Designing a minibinder for a Micromonospora SUKH-3 protein

The target is a SUKH-3 domain-containing protein from Micromonospora. Its site is largely helical, with nonpolar side chains lying among several positively charged arginines.

Target sequence: MHQLPGARQRVADLAAGLLGALASGGRAGPDPGRFPSEVANALVAAGWRPHIGDQIMAAAAVRDVTAVPGRAHQHAVFPAAVKALTAFPSLVGARRGPGEQVCISRFDIRPHTIAHTADTLGDFGAVLGVRLFPIGTEQQDSILAVDERGRVFALDQAGEWFLDGTIDAALTTLLLGRAPARVHDDGSWQVG

The starting binder, a 90-residue minibinder: GDSDLNIEDDYFDFVKLASKVNRKVRKFKNKEEFEKNIEKYAEELLSRLEAIIDKYEDLDDEDYEEQIEIMLDFLEVVFDDFLDFYASLQ

All structures and binding outcomes here are computed predictions, and none comes from an experiment. Each variant is built on and compared with the baseline, the best design so far. Swaps always name binder residues, and target residues are marked as such.

1. Does D58E strengthen the binder's hold on the target? No, predicted binding stays roughly where it was. This loop position makes no lasting target contact as either aspartate or the longer glutamate. Elsewhere, binder Y11 gains a hydrogen bond to target T86 and binder E39 meets target L19, without evident benefit. The starting design remains the baseline.

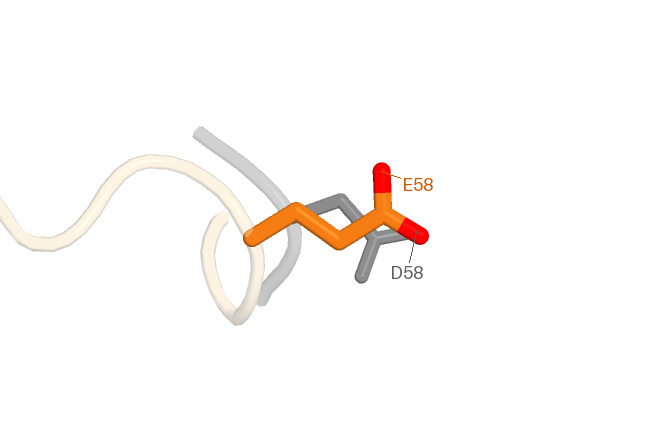
D58E, with the old side chain gray and the new one orange; target residues, blue in close-ups, are too distant to appear here. The close-ups each come from a single predicted structure, whose polar contacts are dashed; a bond that most other predictions lack is treated as absent in the text.

2. Would Y11W/L75F hurt binding? Yes, it is predicted to hurt. In the baseline, Y11 on binder helix 1 rests against target V82, and L75 on helix 3 against target L14. With both enlarged, the binder cannot be placed reliably. Crowding is plausible, but either swap could be responsible, and neither is kept.

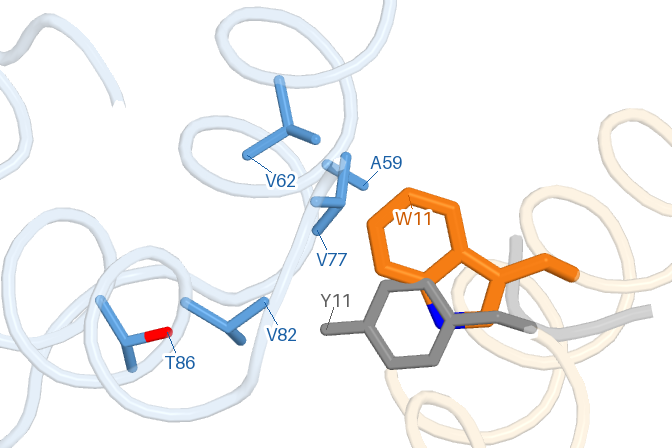
Y11W with target A59, V62, V77, V82 and T86.

3. Is Y11G/L72W a gain, a loss or a wash? A predicted loss. Glycine removes the ring that touches target V82 and may loosen helix 1. Tryptophan replaces a helix 3 leucine fitted against target A7, R10 and V11. No dependable binding arrangement emerges, and the two effects cannot be separated.

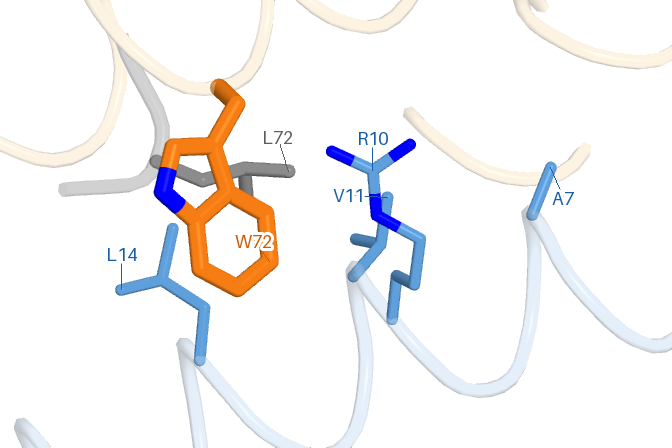
L72W beside target A7, R10, V11 and L14.

4. What should D73E/L75K do to target engagement? It is expected to weaken it. On helix 3, the swaps lengthen an acid that forms a salt bridge with target R10 and put a charge where leucine meets target L14. Burying lysine could be costly, though the binder's placement is uncertain and neither swap is tested alone.

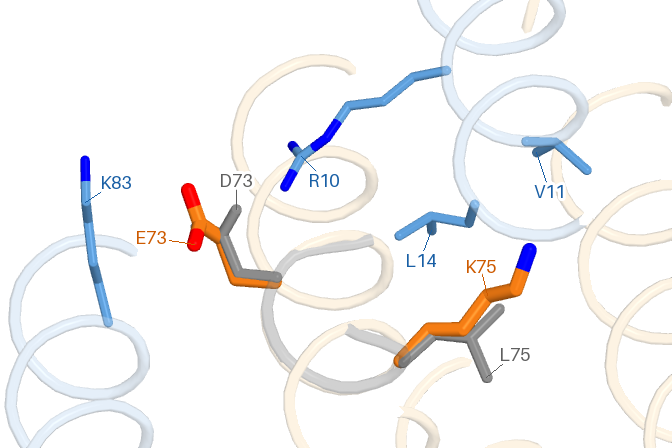
D73E/L75K overlaid on the earlier pose, with target R10, V11, L14 and K83.

5. Is the V15I variant a stronger binder than the baseline, or a weaker one? Neither; its modelled binding is about equal. On helix 1, valine touches target I56 and A59, while isoleucine touches only I56. The extra carbon seems to be tolerated without adding anything useful, so valine stays.

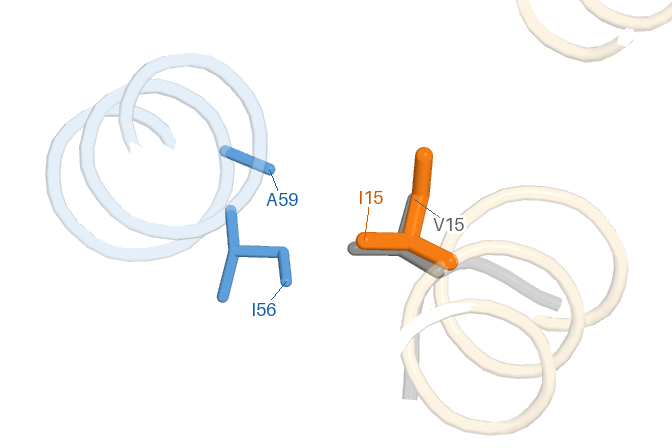
V15I next to target I56 and A59.

6. Does L49F tighten the binder's grip? No, predicted binding gets weaker. The helix 2 leucine lies against target V11, and with phenylalanine the binder has no clear position on the target. Both side chains are nonpolar, which suggests that the ring's size or shape is the problem.

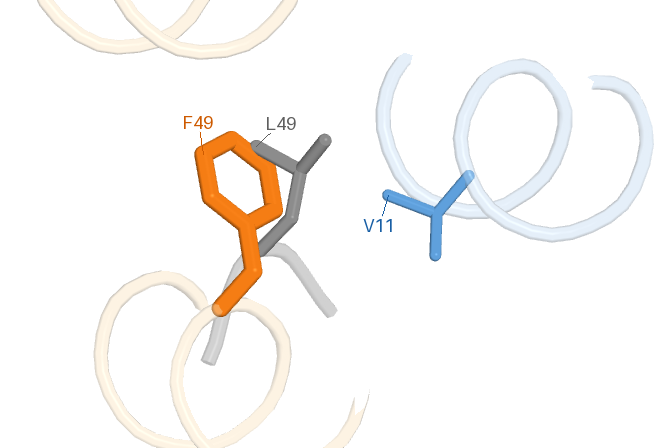
L49F with target V11.

7. Would L72W/D84E harm how the binder sticks? Yes, it is predicted to. Both sit on helix 3, where L72 contacts target A7, R10 and V11, and D84 forms a salt bridge with target R27. The new contacts are too uncertain to read. A second setback involving L72W hints that tryptophan is too bulky here, although each comes with another swap.

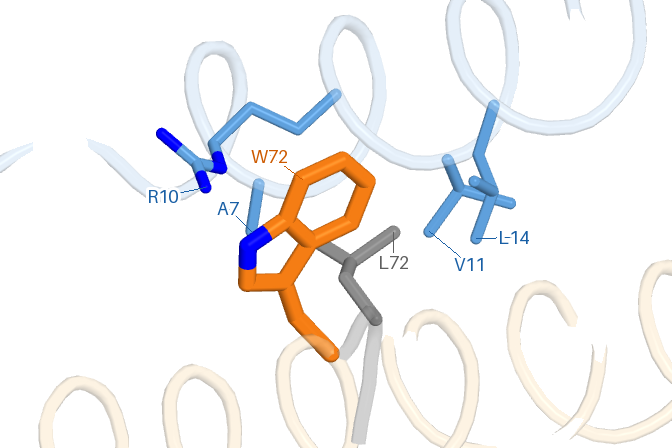
L72W among target A7, R10, V11 and L14.

8. A quick check on E50L/D81Q: gain, loss or wash? A large predicted gain. On helix 2, leucine keeps glutamate's contact with target V11 and plausibly suits that nonpolar neighbor better. On helix 3, D81 hydrogen-bonds to target H51 and touches target I52, whereas the neutral Q81 hydrogen-bonds to target Q55. The binder also shifts: its E8 pairs with target R63, Y11 bonds to the backbone of target A59, and F12 reaches target A60, while some contacts with target P79 and V82 go. Neither swap can take sole credit, and both enter the baseline.

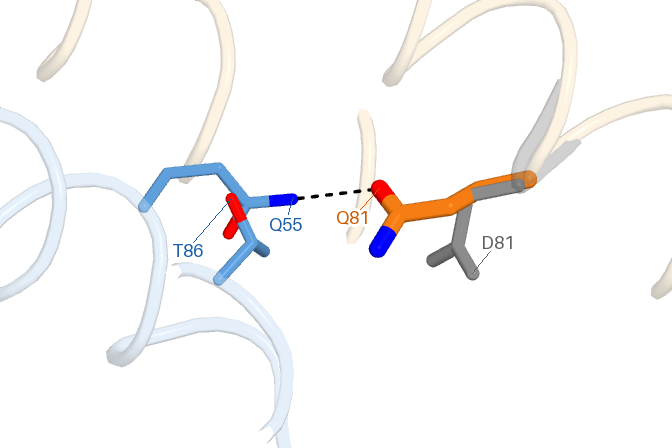
D81Q with target Q55 and T86, the old binder overlaid on the new pose.

9. How is D84Q likely to affect engagement? It is predicted to weaken it greatly. The helix 3 aspartate pairs with target R27 and lies against target P30, while glutamine only grazes target P50 and H51. The binder moves, forming some new contacts but losing those just gained by E8, Y11 and F12. The negative charge probably helps anchor this end of the helix, and D84 stays.

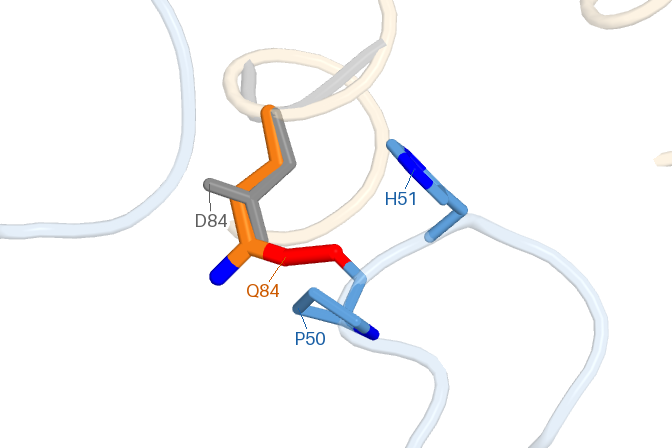
D84Q with target P50 and H51, the old binder superimposed on the new pose.

10. Which better describes the A87R variant, stronger or weaker than the baseline? Much weaker, by prediction. Near the end of helix 3, alanine brushes target loop residues R27, A28 and G29; arginine brushes only A28. Binder D80 loses its salt bridge and backbone hydrogen bond to target R27, and binder F82 leaves target L18. A long, positive side chain may disturb the neighboring target arginine.

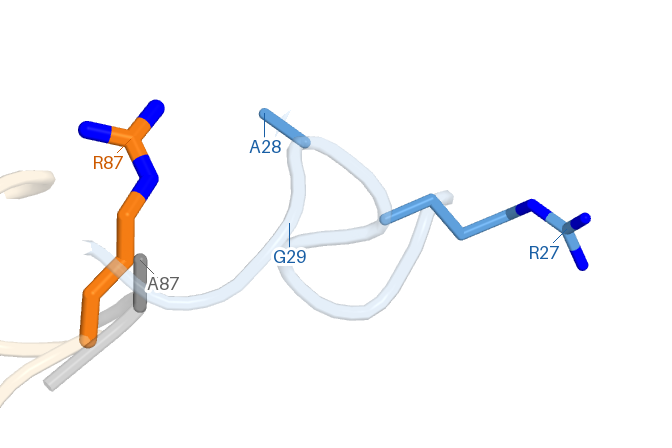
A87R beside target R27, A28 and G29.

11. Does E8Q/F74R strengthen the hold? No, computed binding is far weaker. E8Q removes the helix 1 charge that pairs with target R63. F74R puts a charge in place of a helix 3 ring nestled against target Q55, A58, A59 and V82. Either could be damaging, and there is no trustworthy pose to help distinguish them.

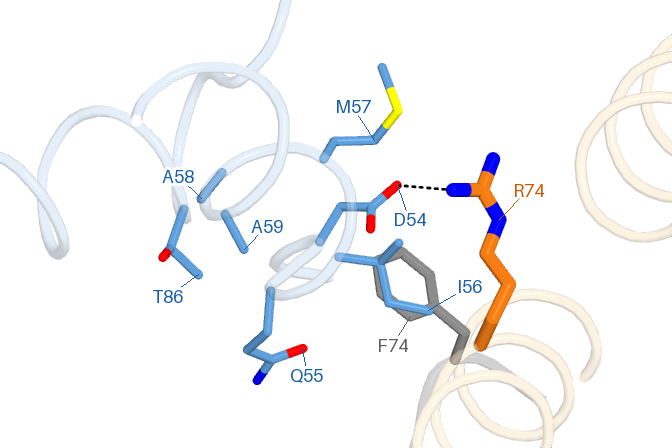
F74R with nearby target residues including Q55, A58, A59 and T86.

12. Would E57R hurt binding? Yes, it is predicted to hurt badly. This loop glutamate touches target L4 and forms a salt bridge with target R8. Arginine instead brings a positive charge close to that same R8, so repulsion is the likely explanation. Binder K16 and V77 also lose contact with target I56 and P79, respectively.

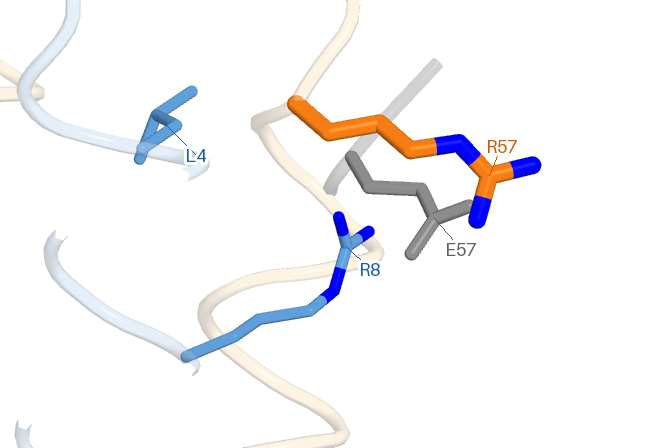
E57R with target L4 and R8.

13. Does Y64V come out as a gain, a loss or a wash? A predicted gain. Neither tyrosine nor valine at this helix 3 position touches the target consistently. Nearby, however, binder D63 and E66 gain salt bridges to target R63, while binder F12 loses contact with it. The effect seems indirect, with the smaller side chain perhaps letting those acids settle closer. Y64V joins the baseline.

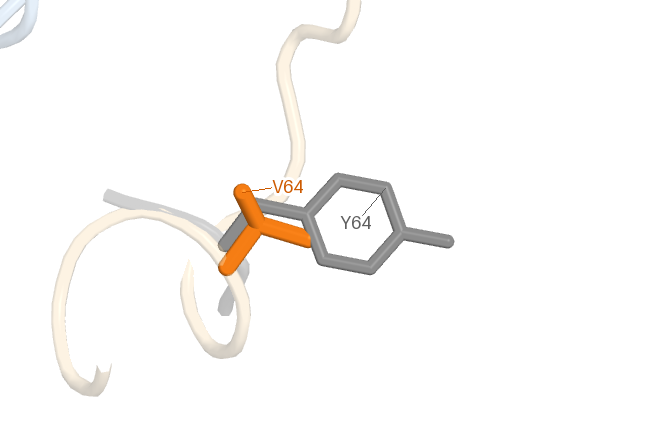
Y64V, with no target residue near enough to draw.

14. What follows for target engagement from E57D/A87D? Much weaker engagement is predicted. The shorter loop acid still pairs with target R8. On helix 3, alanine's glancing contacts give way to an aspartate that rests against target R27 and hydrogen-bonds to its backbone. Binder F12 also regains target R63. These contacts do not explain the decline, and both swaps are dropped.

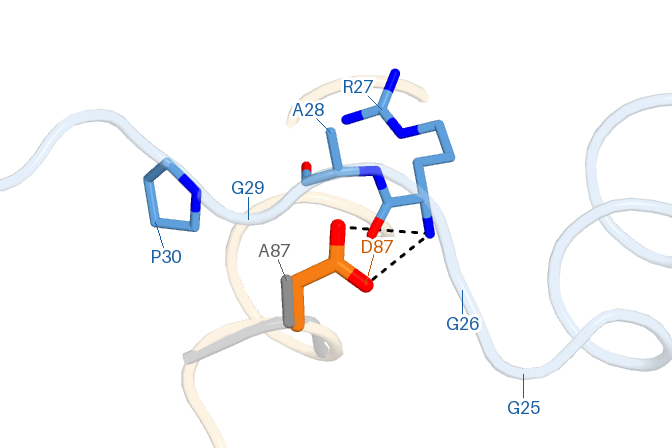
A87D alongside the target loop from G25 to P30.

15. Is Y11F stronger or weaker than the baseline? It is modelled as a far weaker binder. The helix 1 tyrosine lies against target A59 and R63 and hydrogen-bonds to the backbone of that alanine. Phenylalanine lacks only the hydroxyl, yet keeps no stable contact, and binder D63 and E66 lose their bridges to target R63. The hydrogen bond probably positions the ring and its surroundings.

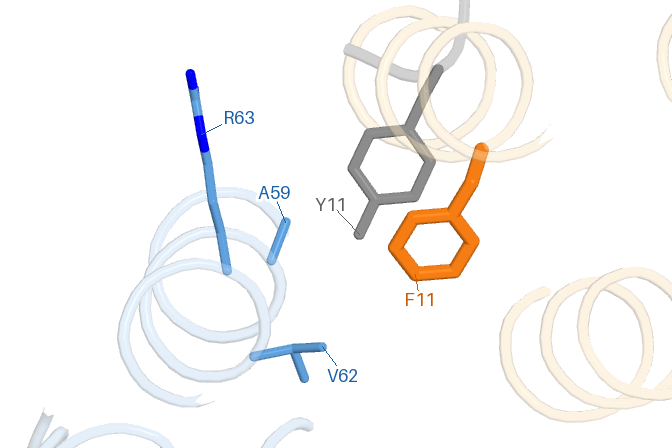
Y11F with target A59, V62 and R63.

16. Does F12E improve the binder's hold? No, predicted binding falls sharply. The helix 1 phenylalanine covers target A59 and A60, whereas glutamate finds no steady partner. Binder E8, D63 and E66 all lose their salt bridges to target R63. The alanines offer a charged side chain little, and the ring's packing seems to support the neighboring charge pairs. F12 stays.

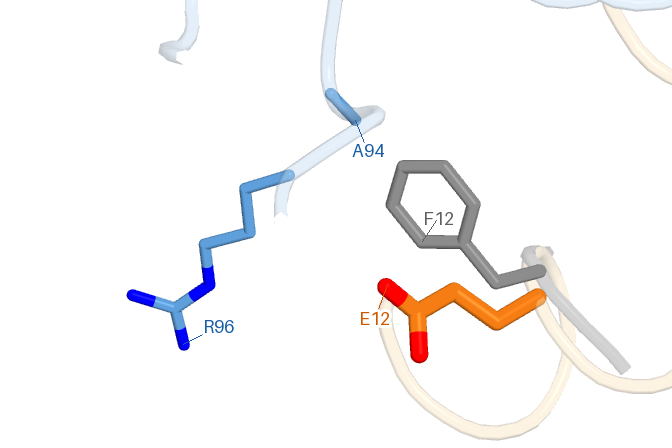
F12E with target A94 and R96, the old binder overlaid on the new pose.

The best design overall carries E50L/Y64V/D81Q. It is predicted to bind far better than the starting design, with a confidently modelled interface.

Final sequence: GDSDLNIEDDYFDFVKLASKVNRKVRKFKNKEEFEKNIEKYAEELLSRLLAIIDKYEDLDDEDVEEQIEIMLDFLEVVFDQFLDFYASLQ

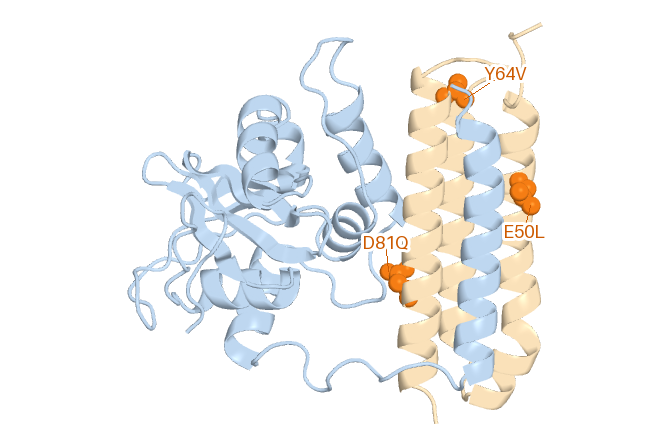
The whole final complex, with the target pale blue, the binder pale orange and side chains that differ from the start as orange spheres.

For this target, the predictions favor nonpolar packing bordered by acids. Binder L46, L49, L50 and L72 gather around target V11, while binder L75, F79 and L83 follow target L14, L18 and L22. The rings of binder F12 and F74 meet the helix around target A59. Acids face the arginines: binder D54 and E57 at target R8; E69, D73 and E76 at target R10; D80 and D84 at target R27; and E8, D63 and E66 at target R63.

On the binder, the predictions also favor tyrosine at 11 for its hydrogen bond, valine over tyrosine at 64, a small alanine at 87, and leucine at 50 together with glutamine at 81. They argue against reversing the charge at 57, neutralizing 84, putting an acid at 12, or adding an aromatic ring at 49 and, less certainly, at 72.